A phenylalanine on a helix, ringed by other aromatic side chains and bordered by acidic ones, marked the center of the site on RelE, an addiction module toxin from Bacillales. RelE toxins are known for cutting messenger RNA at the ribosome. The binder was a nanobody, whose three CDR loops made the contacts. Every structure and every outcome below was computed from predicted models; nothing was measured at the bench.

Target, RelE: MSKQKYESEFHPKFFDTLDDATDHMTEEEFSMFYELFEHERKILEKNPYNNSRECKYGILREKGFRTMTFHSKLPKNGTGDMRIIFEVNEETKIVFYFAVGKRINERPRPADDIYSKAENMLKESQWNNN

Binder, starting nanobody: QVQLVESGGGLVQAGDSLRLACAASGINFFYYRVGWFRQAPGKEREYIARIIPFDEHPYYADSVKGRYTISRDNAKNTAYLQMNSLKPEDTANYYCAAGRRFRRSKDLEGFHYWGQGTQVTVSS

Residues were counted sequentially along each chain, not by an antibody scheme. The central phenylalanine was the target's Phe15. Around it lay the target's Phe10, Leu18, Phe30, Tyr34 and Phe37, with Asp16, Asp19, Asp20, Asp23 and Glu27 supplying negative charge. In the starting model, the binder's Phe54 (CDR2) and Phe102 (CDR3) covered the greasy part, while its Arg103 (CDR3) faced the acids.

Round 1 made two edits, Tyr31Ile in CDR1 and Phe54Leu in CDR2. With both, binding was predicted to come out stronger than for the starting design. Tyr31 had lain against the target's Phe30, Ser31 and Tyr34 and hydrogen-bonded to Glu35; Ile31 kept only Phe30 and Tyr34. Phe54 had covered seven target residues, and Leu54 kept Phe10, Phe15 and Phe37. Contacts were lost on both sides, so they did not explain the gain, nor could it be assigned to either edit. Both were carried forward.

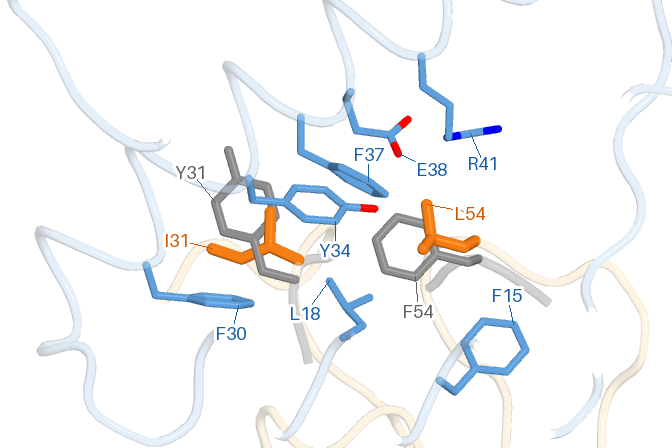
Close-up of the Tyr31Ile and Phe54Leu edits, with the old side chains in gray, the new ones in orange, and target residues including Phe15, Phe30, Tyr34 and Phe37 in blue. In every panel, a dashed line is a polar contact in that particular model; the text follows the consensus of the predictions, so the two can differ.

Round 2 tried Phe102Val in CDR3. Once this edit was made, the binder was expected to grip the target more loosely than the best design so far. Phe102 had rested on the target's Phe15, Leu18, Phe30 and Tyr34, and its backbone hydrogen-bonded to Asp19. The model of the variant was too uncertain to read new contacts from. Valine is smaller and has no aromatic ring, so it probably could not cover the same surface. Phe102 stayed.

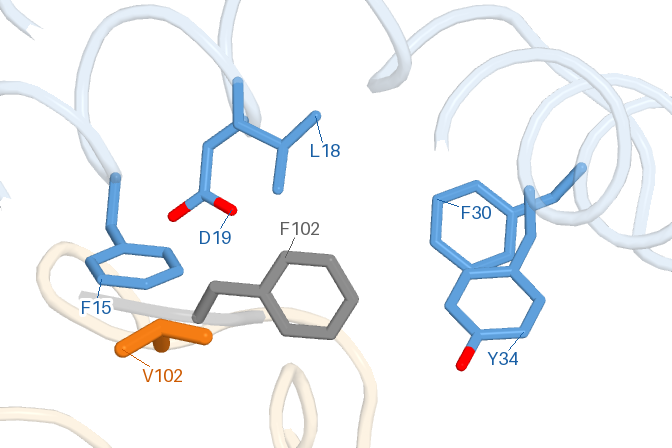
Close-up of the Phe102Val edit near the target's Phe15, Leu18, Asp19, Phe30 and Tyr34.

Round 3 put glycine at the same place, Phe102Gly. The variant's binding to the target was predicted to underperform that of the best design so far. The same four packing contacts were at stake, and again no trustworthy placement came back for the new residue. Glycine has no side chain to offer a greasy surface, which likely accounted for the loss. The design was left unchanged.

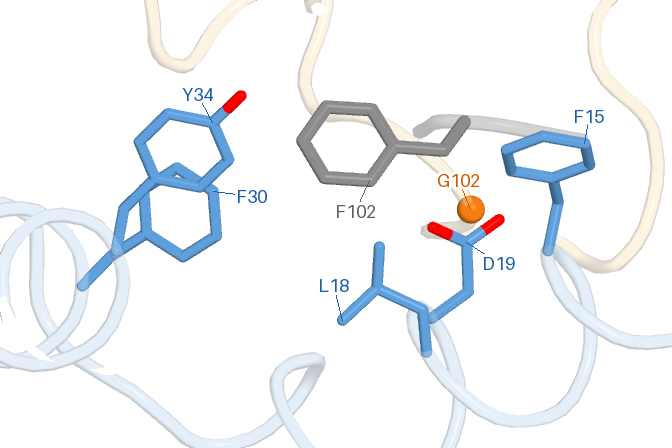
Close-up of the Phe102Gly edit, with the variant laid onto the earlier design's pose, near the target's Phe15, Leu18, Asp19, Phe30 and Tyr34.

Round 4 moved one residue back along CDR3, to Arg101Lys. This edit in the binder was expected to raise affinity for the target. Arg101 had made only slight contact with the target's Asp19. Lys101 formed a salt bridge with Asp23, and the neighboring Phe102 now packed against Asp19 as well. Both side chains are positively charged, so the benefit probably came from the new pairing rather than from charge as such. Lys101 was carried forward.

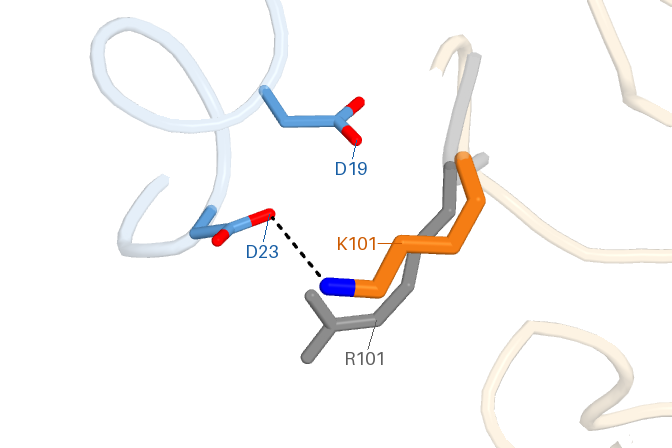
Close-up of the Arg101Lys edit near the target's Asp19 and Asp23.

Round 5 combined four edits: Ile52Gln, Leu54Gly and Asp55Phe in CDR2, and Arg103Ser in CDR3. With them, binding was predicted to come out weaker than for the best design so far. Position 52 had no steady contact before or after. Gly54 gave up Leu54's packing on the target's Phe10 and Phe37. Phe55, by contrast, spread over Phe10, Phe15, Leu18, Tyr34, Phe37 and Arg41, where Asp55 had touched only Phe15. Ser103 kept the backbone hydrogen bond to Asp19 but lost Arg103's salt bridge to it. Losing that positive charge beside the acids may have contributed, though the four edits could not be separated. None was kept.

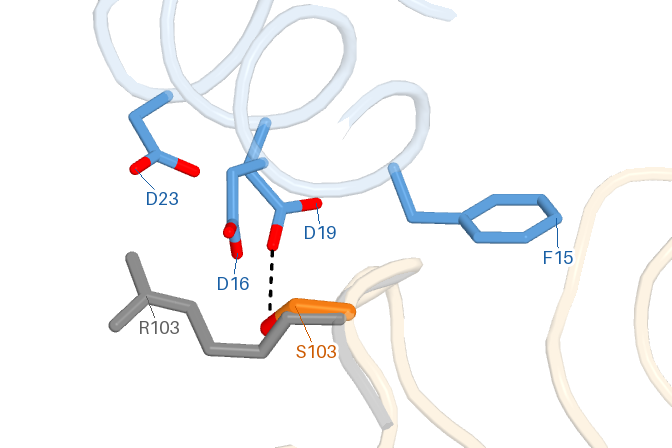
Close-up of the Arg103Ser edit near the target's Phe15, Asp16, Asp19 and Asp23.

Round 6 returned to position 102 with Phe102Ile. Once this edit was made, the binder was expected to grip the target far more loosely than the best design so far. Phe102 had been packing on the target's Phe15, Leu18, Asp19, Phe30 and Tyr34; the isoleucine could not be placed with confidence. Isoleucine is greasy too, so greasiness alone was apparently not enough here, and the flat aromatic ring seemed to matter in this pose. Phe102 stayed.

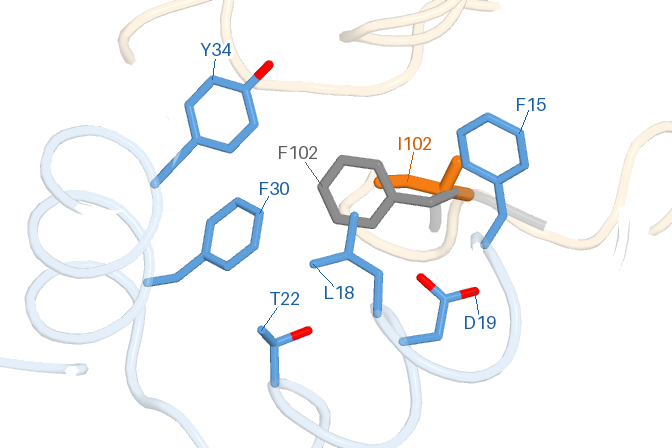
Close-up of the Phe102Ile edit near the target's Phe15, Leu18, Asp19, Thr22, Phe30 and Tyr34.

Round 7 made two CDR3 edits, Lys101Asn and Arg103Leu. The double variant's binding to the target was predicted to underperform that of the best design so far by a wide margin. Lys101 had paired with the target's Asp23, and Arg103 with Asp19, while also packing on Asp16. The variant gave no dependable pose. Two positive charges facing an acidic patch had been removed together, a likely reason for the drop, though not one that could be divided between them. Neither edit was kept.

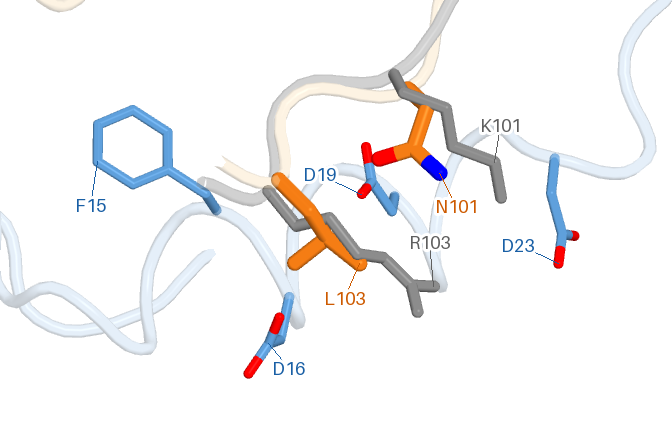
Close-up of the Lys101Asn and Arg103Leu edits near the target's Phe15, Asp16, Asp19 and Asp23.

Round 8 paired Ile31Val in CDR1 with Arg103Asn in CDR3. These edits in the binder were expected to lower affinity for the target. Val31 held the same packing on the target's Phe30 and Tyr34 as Ile31. Asn103 hydrogen-bonded to Asp16 and kept the backbone bond to Asp19, but the salt bridge with Asp19 was gone, and the binder's Asp55 came away from Phe15. Asparagine is polar but uncharged, so it probably made a poorer partner for the acids. The design was left unchanged.

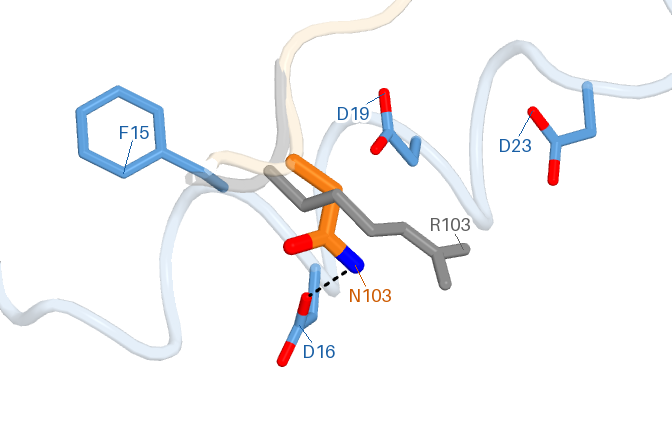
Close-up of the Arg103Asn edit near the target's Phe15, Asp16, Asp19 and Asp23.

Round 9 made four edits: Ile31Leu in CDR1, with Arg100Leu, Phe102Leu and Arg104Pro in CDR3. With them, binding was predicted to come out far weaker than for the best design so far. Arg100 had bridged to the target's Glu27, hydrogen-bonded to the backbone of Met25 and packed on Phe30. Phe102 had its broad greasy contact, and Arg104 leaned on Phe15. No new contacts could be read from the unsettled model. Removing two positive charges near an acidic surface may have hurt, but the edits could not be told apart. All four were dropped.

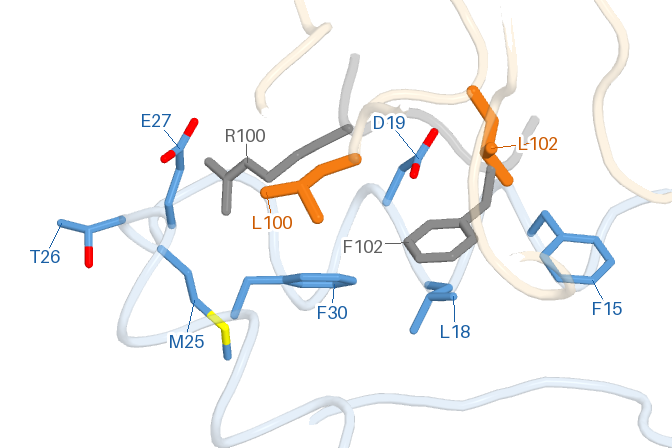
Close-up of the Arg100Leu and Phe102Leu edits near the target's Phe15, Leu18, Asp19, Met25, Thr26, Glu27 and Phe30.

Round 10 also made four: Ile52Gln and Asp55Phe in CDR2, Arg100Leu and Phe102Val in CDR3. Once they were made, the binder was expected to grip the target more tightly than the best design so far. The whole pose shifted. Phe55 packed on the target's Phe10, Phe14, Phe15, Phe37, Arg41 and Tyr97. Val102 and Gln52 had no steady contact, and Leu100 lay against Glu27. The binder's Arg33 gained a salt bridge with Asp19, while Lys101 lost its bridge to Asp23. An aromatic ring among aromatic neighbors plausibly helped, but the gain belonged to the set. All four were carried forward.

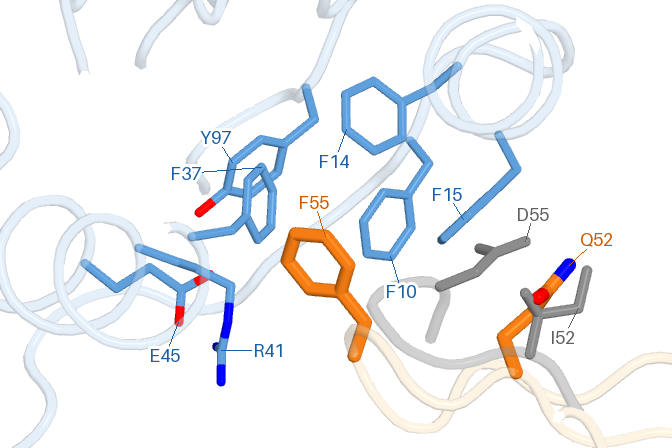
Close-up of the Ile52Gln and Asp55Phe edits, with the old binder laid onto the new pose, near the target's Phe10, Phe14, Phe15, Phe37, Arg41, Glu45 and Tyr97.

Round 11 tested that CDR2 position alone, with Phe55Ile. The variant's binding to the target was predicted to underperform that of the best design so far by a wide margin. Phe55 had touched six target residues, four of them aromatic, and the isoleucine had no reliable placement. Isoleucine is greasy but lacks the ring, which was the likeliest cause. Phe55 stayed.

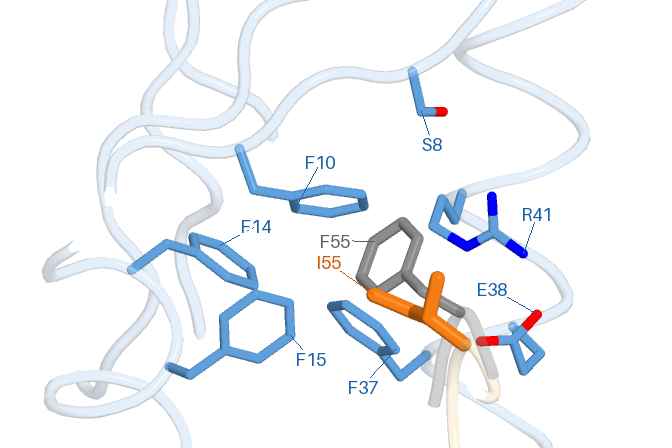
Close-up of the Phe55Ile edit near the target's Ser8, Phe10, Phe14, Phe15, Phe37, Glu38 and Arg41.

Round 12 made Asn28Leu in CDR1. This edit in the binder was expected to raise affinity for the target. Asn28 had only grazed the target's Glu27, whereas Leu28 packed against it. Leucine probably found contact with the carbon part of the glutamate's side chain. Leu28 was carried forward.

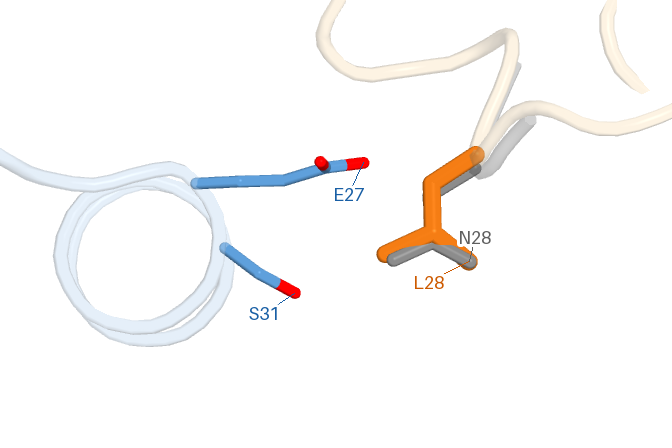
Close-up of the Asn28Leu edit near the target's Glu27 and Ser31.

Round 13 made two CDR2 edits, Leu54Ile and His57Ile. With both, binding was predicted to come out far weaker than for the best design so far. Ile54 kept the target's Leu18, Tyr34 and Phe37 but lost Glu38; Ile57 still packed on Phe10 and Phe15, as His57 had. Elsewhere, the binder's Arg33 lost its salt bridge with Asp19. That lost charge pairing may have contributed, but the contacts did not fully explain so large a drop. Leu54 and His57 stayed.

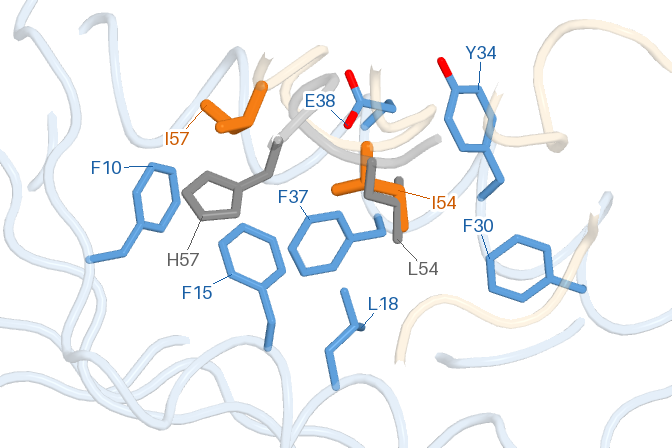
Close-up of the Leu54Ile and His57Ile edits near the target's Phe10, Phe15, Leu18, Phe30, Tyr34, Phe37 and Glu38.

Round 14 paired Pro53Gly in CDR2 with Lys101Arg in CDR3. Once both were made, the binder was expected to grip the target far more loosely than the best design so far. Pro53 had packed on the target's Phe30; Gly53 only brushed Tyr34. Arg101 still packed on Asp23 and bonded to the backbone of Met25, but no longer to that of Asp23. Phe55 also lost Phe14. Glycine's missing side chain could explain part of the loss, though small gains by Gln52 and Leu100 ran the other way. Neither edit was kept.

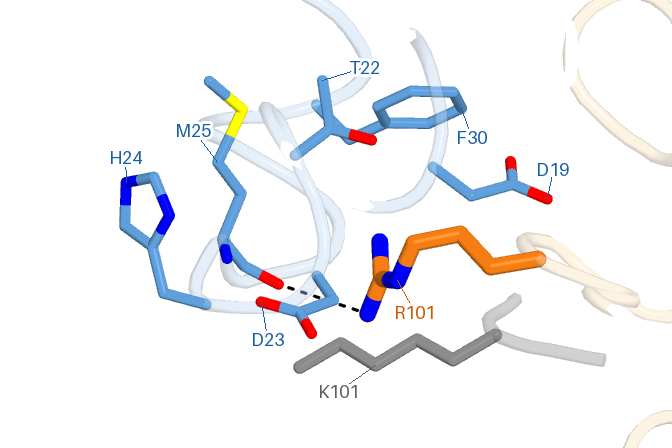
Close-up of the Lys101Arg edit near the target's Asp19, Thr22, Asp23, His24, Met25 and Phe30.

Round 15 paired the same Lys101Arg with Phe30Ile in CDR1. The variant's binding to the target was predicted to parallel that of the best design so far. Ile30 packed on the target's Tyr34 just as Phe30 had, and Arg101 kept all of Lys101's contacts with Asp23 and Met25. Like had replaced like in greasiness and in charge, which fits the flat result. The design was left unchanged.

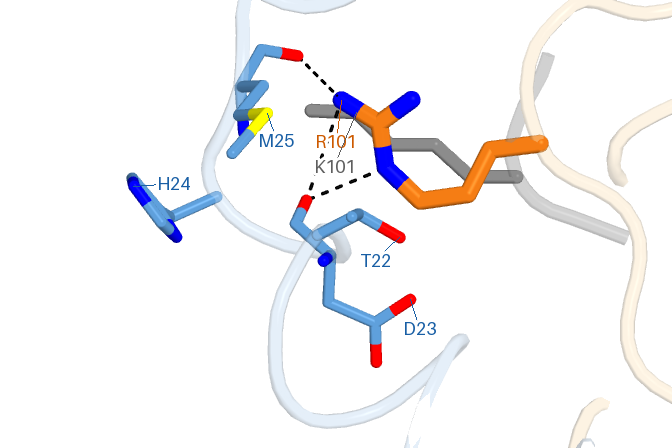
Close-up of the Lys101Arg edit near the target's Thr22, Asp23, His24 and Met25.

The best design overall was therefore the one reached in round 12, predicted to bind far more strongly than the starting nanobody. It carried Asn28Leu, Tyr31Ile, Ile52Gln, Phe54Leu, Asp55Phe, Arg100Leu, Arg101Lys and Phe102Val.

Final binder: QVQLVESGGGLVQAGDSLRLACAASGILFFIYRVGWFRQAPGKEREYIARIQPLFEHPYYADSVKGRYTISRDNAKNTAYLQMNSLKPEDTANYYCAAGLKVRRSKDLEGFHYWGQGTQVTVSS

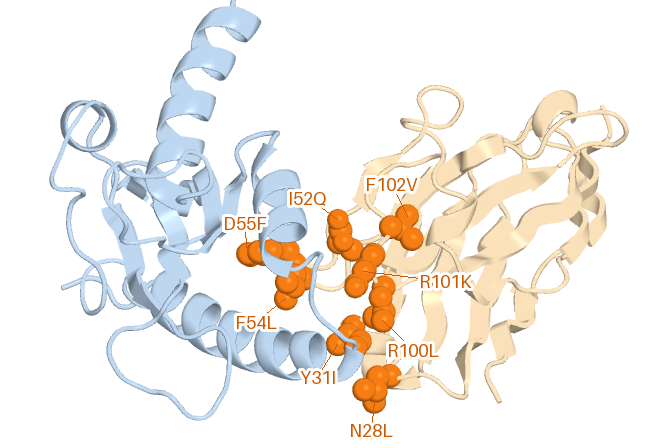
The whole final complex, with the target in pale blue, the binder in pale orange, and the side chains that differ from the start as orange spheres.

For this target, the predictions favored an aromatic residue at binder position 55, set among the target's Phe10, Phe14, Phe15, Phe37 and Tyr97; in the final pose, isoleucine was no substitute. Leucine suited position 54, although its rivals there were tried only in company. CDR1 contributed greasy contacts through Leu28, Phe30 and Ile31, with isoleucine apparently tolerated at 30. Proline looked worth keeping at 53, with less certainty.

Against the acids, the predictions favored positive charge: Arg33 toward Asp19, Lys101 or probably arginine toward Asp23, and Arg103 toward Asp20 and Asp23. Serine, leucine and asparagine at 103 all appeared in weaker variants, always beside other edits, so uncharged residues there are best avoided. Position 102 taught caution: phenylalanine mattered in the early pose, yet valine was accepted once the pose had shifted and Phe55 filled the aromatic site. A residue's worth depended on the pose around it, so a position is worth testing again after the pose moves.